Client: The target is a DUF6794 domain-containing protein from a Saprospirales bacterium.

Target sequence: MFERVVLLILSMLAMSTVYAQENSPSPTTEADAEVKYAKNIKKSRINGVYIPKDHFEAIKELKEISPESSLAKFRAKSEEIVIKKLHFGLGRWIRYNWNFYEGSRLGEHLKGMGVSHPDDMSTFLMMLLHRELNGAPLMEKEIIAKLSEERKKLNGINRDVTTIKTTPIPKNGGK

Starting minibinder: MSKYPNFDGLTDEGLLKNLEDYIKDMYEYATEEEKEKLKKYLEEAKKELTDEVLDKIYNVLKEVYHRAYDEHGEEIPRKQ

Consultant: The structures and binding effects here may be plausible, but all are computed, not measured.

Client: The binder's Asp21, in helix 1, just grazes target Arg92. Could p.Asp21Ser weaken the interaction?

Consultant: Unlikely; predicted binding stays similar. Serine also grazes Arg92, so this charge seems dispensable. The starting design remains the template, our running best.

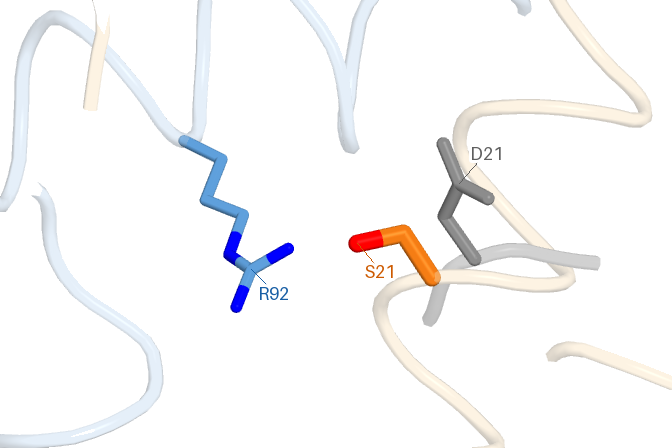
The p.Asp21Ser edit near Arg92, with the old side chain gray, the new one orange and target residues blue. Only one of the repeated predictions is pictured each time, with dashes for its possible hydrogen bonds; a bond that most other predictions lack is treated as absent in the text.

Client: Binder loop residue Asn6 rests against target Gly89 and shares a backbone hydrogen bond with Leu90. Would p.Asn6Leu be an upgrade?

Consultant: No, a large predicted downgrade, with no reliable placement of the binder. Leucine has the same backbone groups, so perhaps its side chain fits poorly or disturbs the loop's shape.

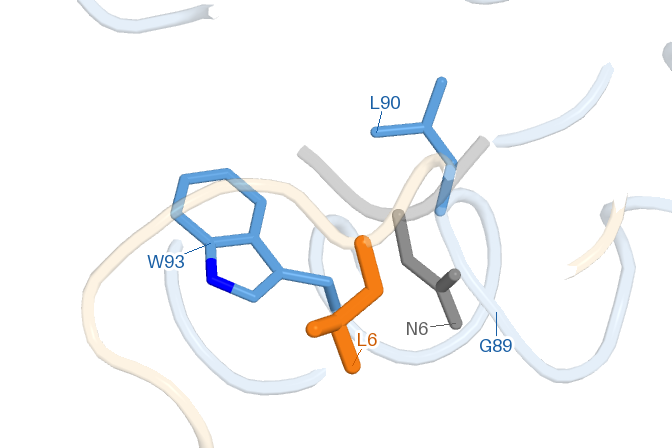
The p.Asn6Leu edit with target Gly89, Leu90 and Trp93.

Client: Leu54, in binder helix 3, leans on target Lys84. Is p.Leu54Met a stronger or weaker binder than the template?

Consultant: Weaker, the prediction says. The binder docks differently and methionine finds no lasting partner. Branched leucine may support lysine's hydrocarbon stem better than a flexible chain does.

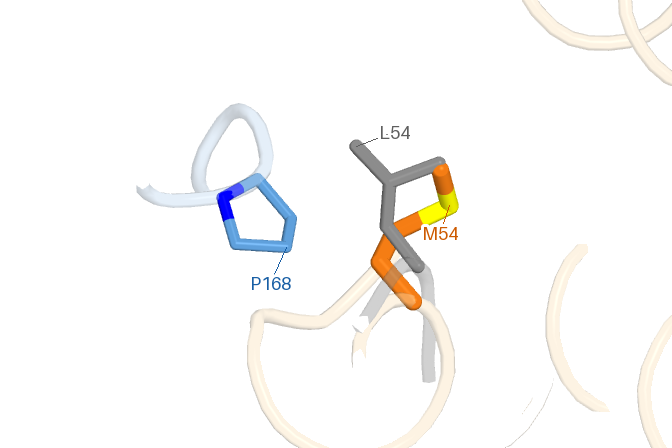
The p.Leu54Met edit near target Pro168, with the old binder overlaid on the new pose.

Client: His66, in the same helix, has no consistent target contact. What does p.His66Leu do to binding?

Consultant: Nothing, as modelled. Leucine meets target Asn158 and binder Tyr65 gains a hydrogen bond to target His117, without a net benefit.

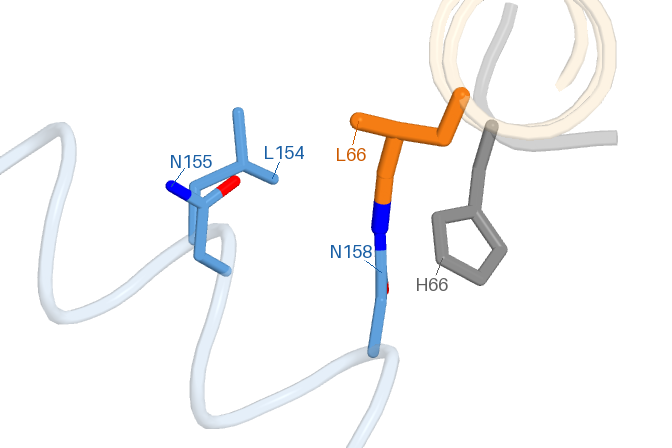
The p.His66Leu edit with target Leu154, Asn155 and Asn158, the old binder overlaid on the new pose.

Client: The binder's loop residue Gly9 brushes target Lys85 and Leu86. Is complex formation favored or disfavored by p.Gly9Val?

Consultant: Strongly disfavored, in the prediction. The binder adopts another pose, with valine making no stable contact. The loop may need a backbone bend that glycine allows and valine resists.

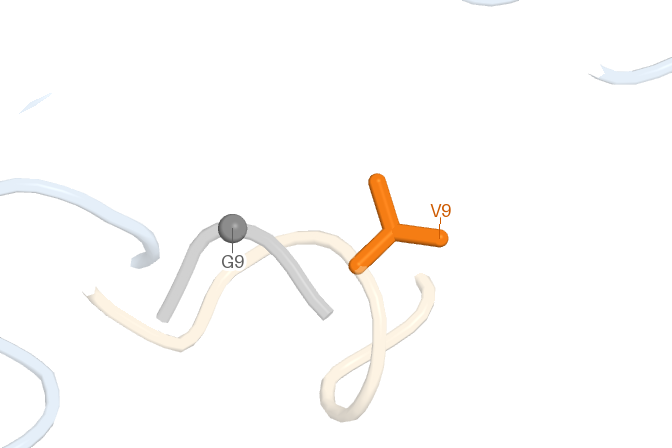
The p.Gly9Val edit, with the old binder overlaid on the new pose.

Client: Next door, Leu10 nestles against target Lys73, Phe74 and Leu86. Could p.Leu10Ser weaken the interaction?

Consultant: Yes, it likely weakens it greatly, and the binder's position becomes uncertain. Small, polar serine presumably cannot fill that greasy patch.

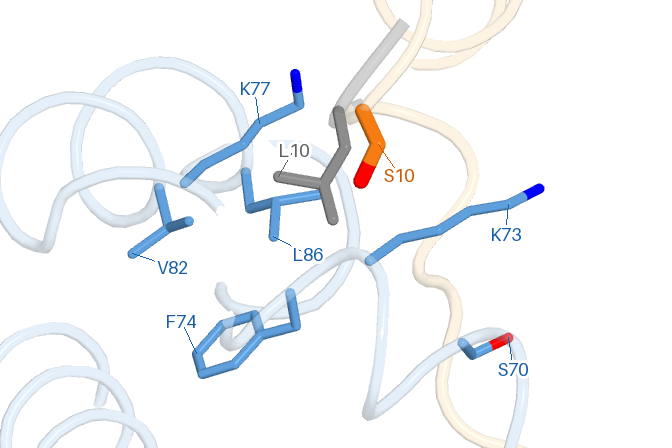
The p.Leu10Ser edit with target Ser70, Lys73, Phe74, Lys77, Val82 and Leu86.

Client: Back to binder His66, which has no regular partner in the template. Would p.His66Asp be an upgrade?

Consultant: No, more of a wash in the prediction. Aspartate finds no partner either. With greasy and acidic replacements both tolerated, this position seems to matter little in this template.

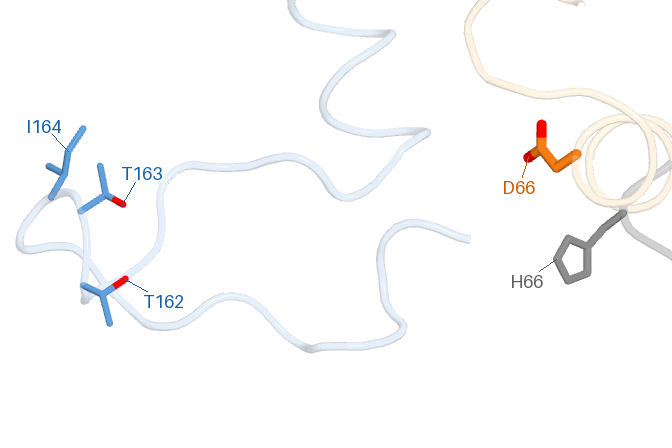
The p.His66Asp edit near target Thr162, Thr163 and Ile164.

Client: Asp25, in binder helix 1, forms a salt bridge with target Arg92. Is p.Asp25Gln stronger or weaker than the template?

Consultant: Weaker, as computed. Glutamine hydrogen-bonds to target Arg92 and Tyr96, but these neutral bonds apparently do not make up for the charge pair.

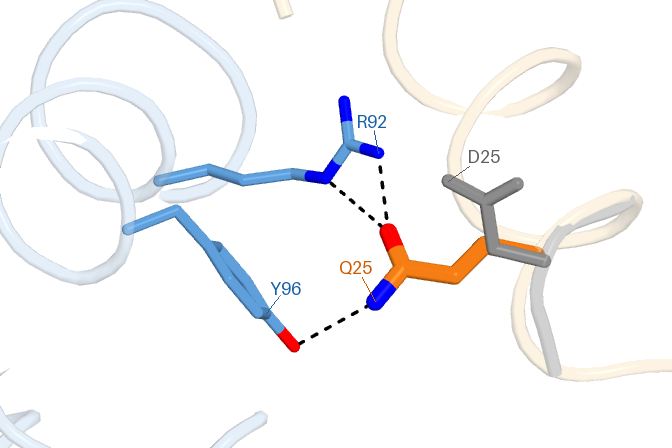
The p.Asp25Gln edit with target Arg92 and Tyr96, the old binder overlaid on the new pose.

Client: Return to binder Asn6, set against target Gly89 and Leu90. What follows from p.Asn6Phe?

Consultant: Decline, and a steep one in the prediction. No trustworthy pose emerges. Leucine and phenylalanine fare alike, suggesting that bulky hydrophobic groups do not suit this close backbone approach.

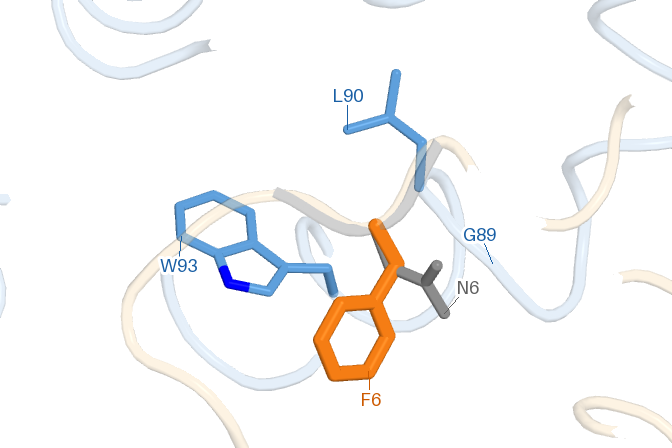
The p.Asn6Phe edit with target Gly89, Leu90 and Trp93.

Client: Glu63, in binder helix 3, has no persistent hold on the target. Does p.Glu63Lys favor or disfavor the complex?

Consultant: Neither; predicted formation is about the same. Lysine stays unengaged, which probably explains why reversing the charge matters little. Binder Tyr65 settles against target His117, to no evident advantage.

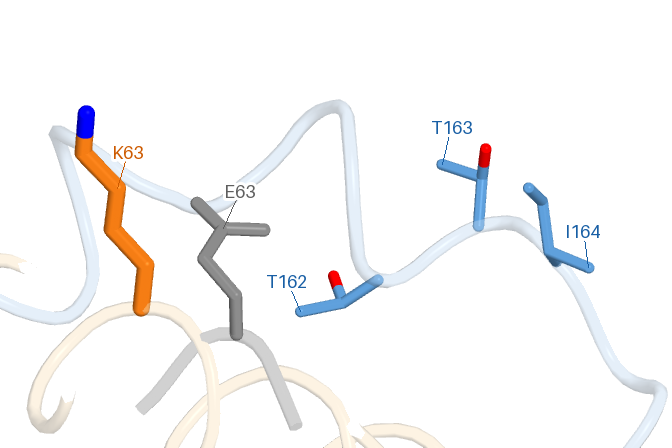
The p.Glu63Lys edit near target Thr162, Thr163 and Ile164.

Client: Lys3, in the binder's opening loop, skims target Trp93. Could p.Lys3Arg weaken the interaction?

Consultant: Unlikely; it should stay similar. Arginine keeps both the positive charge and the glancing contact.

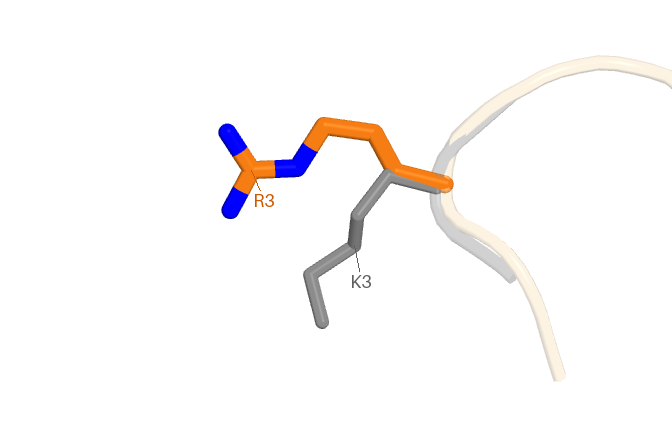
The p.Lys3Arg edit in the binder.

Client: In the template, Tyr65 of helix 3 makes no dependable target contact. Would p.Tyr65Glu be an upgrade?

Consultant: Yes, a predicted upgrade, and it becomes the template. Glutamate lies near target Asp119, a like charge, so its own contacts do not explain the gain. The binder does move somewhat, bringing its Ile76 against target Tyr101, which may help.

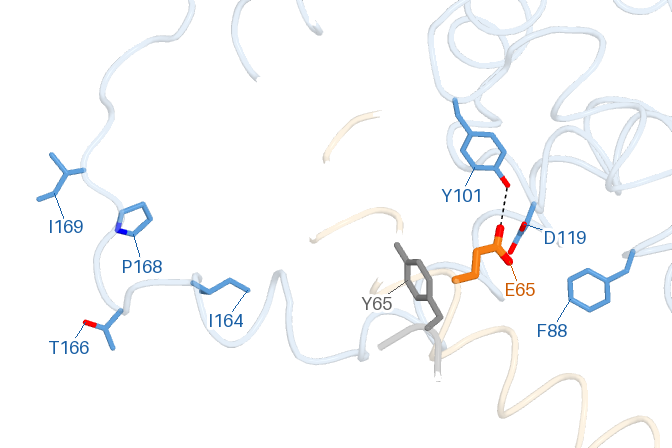
The p.Tyr65Glu edit with nearby target residues, including Phe88, Tyr101 and Asp119.

Client: Binder Asp51, in helix 3, now only brushes target Lys84. Is p.Asp51Pro stronger or weaker than the template?

Consultant: Much weaker, by prediction. Proline still brushes Lys84, while binder Tyr29 picks up target Pro170 and binder Ile76 loses target Tyr101. Proline removes a charge and a backbone hydrogen-bond donor, so it may unsettle the helix.

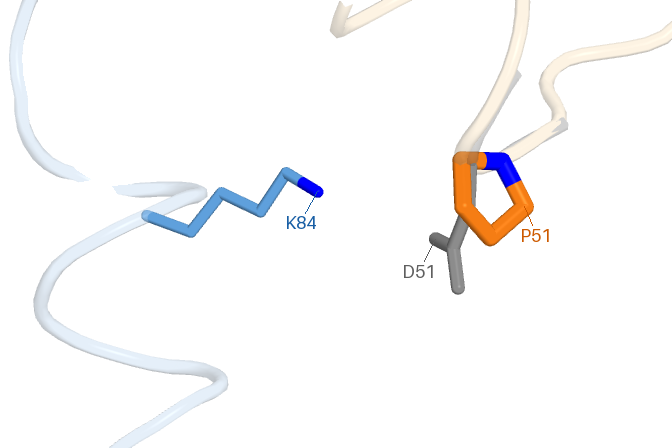
The p.Asp51Pro edit near target Lys84, with the old binder overlaid on the new pose.

Client: Pro77, in binder helix 4, makes a backbone hydrogen bond to target Tyr96. What does p.Pro77Val bring?

Consultant: Improvement, as predicted, so it joins p.Tyr65Glu in the template. Valine has no firm contact, and Ile76 leaves target Tyr101. However, binder Leu10 gains target Val82, and binder Lys62 gains target His87 and Phe88. The benefit may come from this reseating.

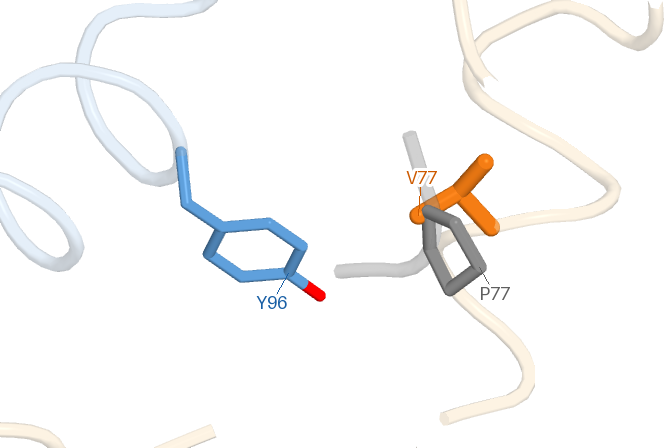
The p.Pro77Val edit near target Tyr96.

Client: Binder loop residue Phe7 lies among target Ser66, Ser70, Leu71, Phe74 and Leu90. Does p.Phe7Leu favor or disfavor the complex?

Consultant: Neither; modelled formation is essentially unaffected, and the template keeps phenylalanine. Leucine retains only Ser70 and Phe74, yet a smaller hydrophobic group seems sufficient.

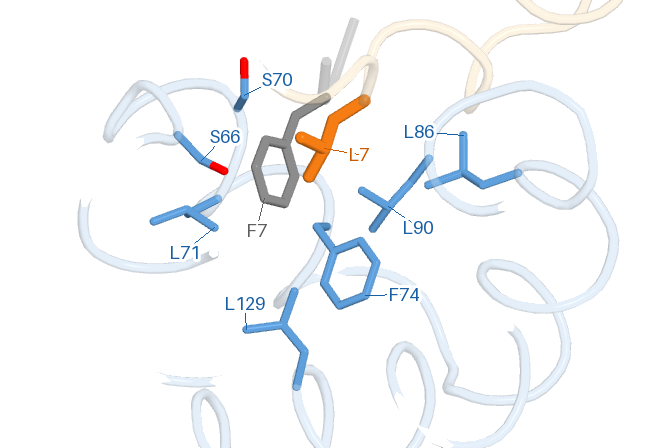
The p.Phe7Leu edit with surrounding target residues, including Ser70, Leu71, Phe74 and Leu90.

Client: Glu75, in binder helix 4, has no settled target partner. Could p.Glu75Leu weaken the interaction?

Consultant: Yes, it likely weakens it, so the template stands. The pose moves a little, but leucine is also unengaged, leaving the loss unexplained by its contacts.

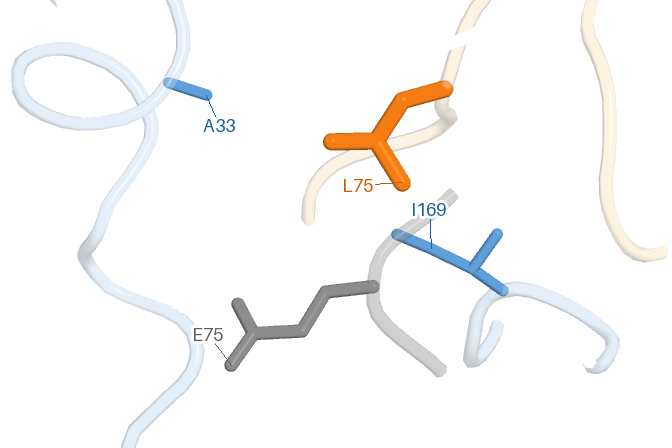
The p.Glu75Leu edit near target Ala33 and Ile169, with the old binder overlaid on the new pose.

Client: Which design comes out best?

Consultant: The one with p.Tyr65Glu + p.Pro77Val, predicted to bind far better than the start, with a confidently modelled interface.

Final sequence: MSKYPNFDGLTDEGLLKNLEDYIKDMYEYATEEEKEKLKKYLEEAKKELTDEVLDKIYNVLKEVEHRAYDEHGEEIVRKQ

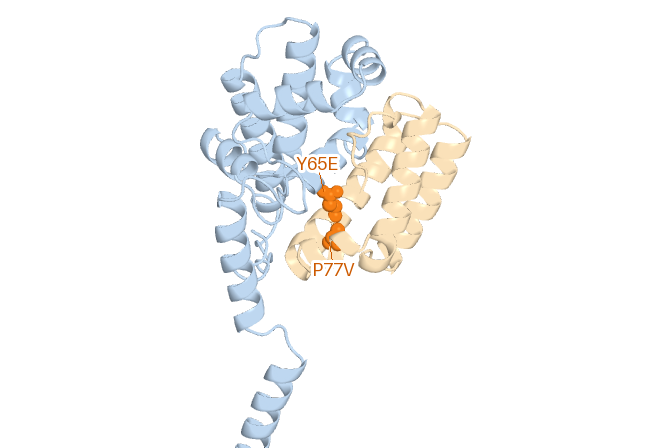
The final complex, with the target pale blue, the binder pale orange and the changed side chains as orange spheres.

Client: What does this target want from a binder?

Consultant: The predictions favor a loop with Asn6 beside target Gly89 and Leu90, glycine at position 9, and hydrophobic side chains at 7 and 10 against target Phe74. Position 7 accepts phenylalanine or leucine.

On the helices, they favor acids facing the target's basic residues: Asp25 at Arg92, and Asp51 and Asp55 at Lys84, supported by Leu54. Binder Leu19, Tyr22, Tyr58 and Leu61 cover target Phe88, though these four and Asp55 are untested.

They also favor Glu65 and Val77. In the final model, Glu65 forms a salt bridge with target Arg95 and a hydrogen bond with Tyr101, despite nearby Asp119. Binder His66 now bonds to target Tyr101 and Asp119, so its earlier tolerance may no longer hold.

They argue against hydrophobic bulk at binder position 6, valine at 9, a small polar residue at 10, losing the charge at 25, proline at 51, methionine at 54 and leucine at 75.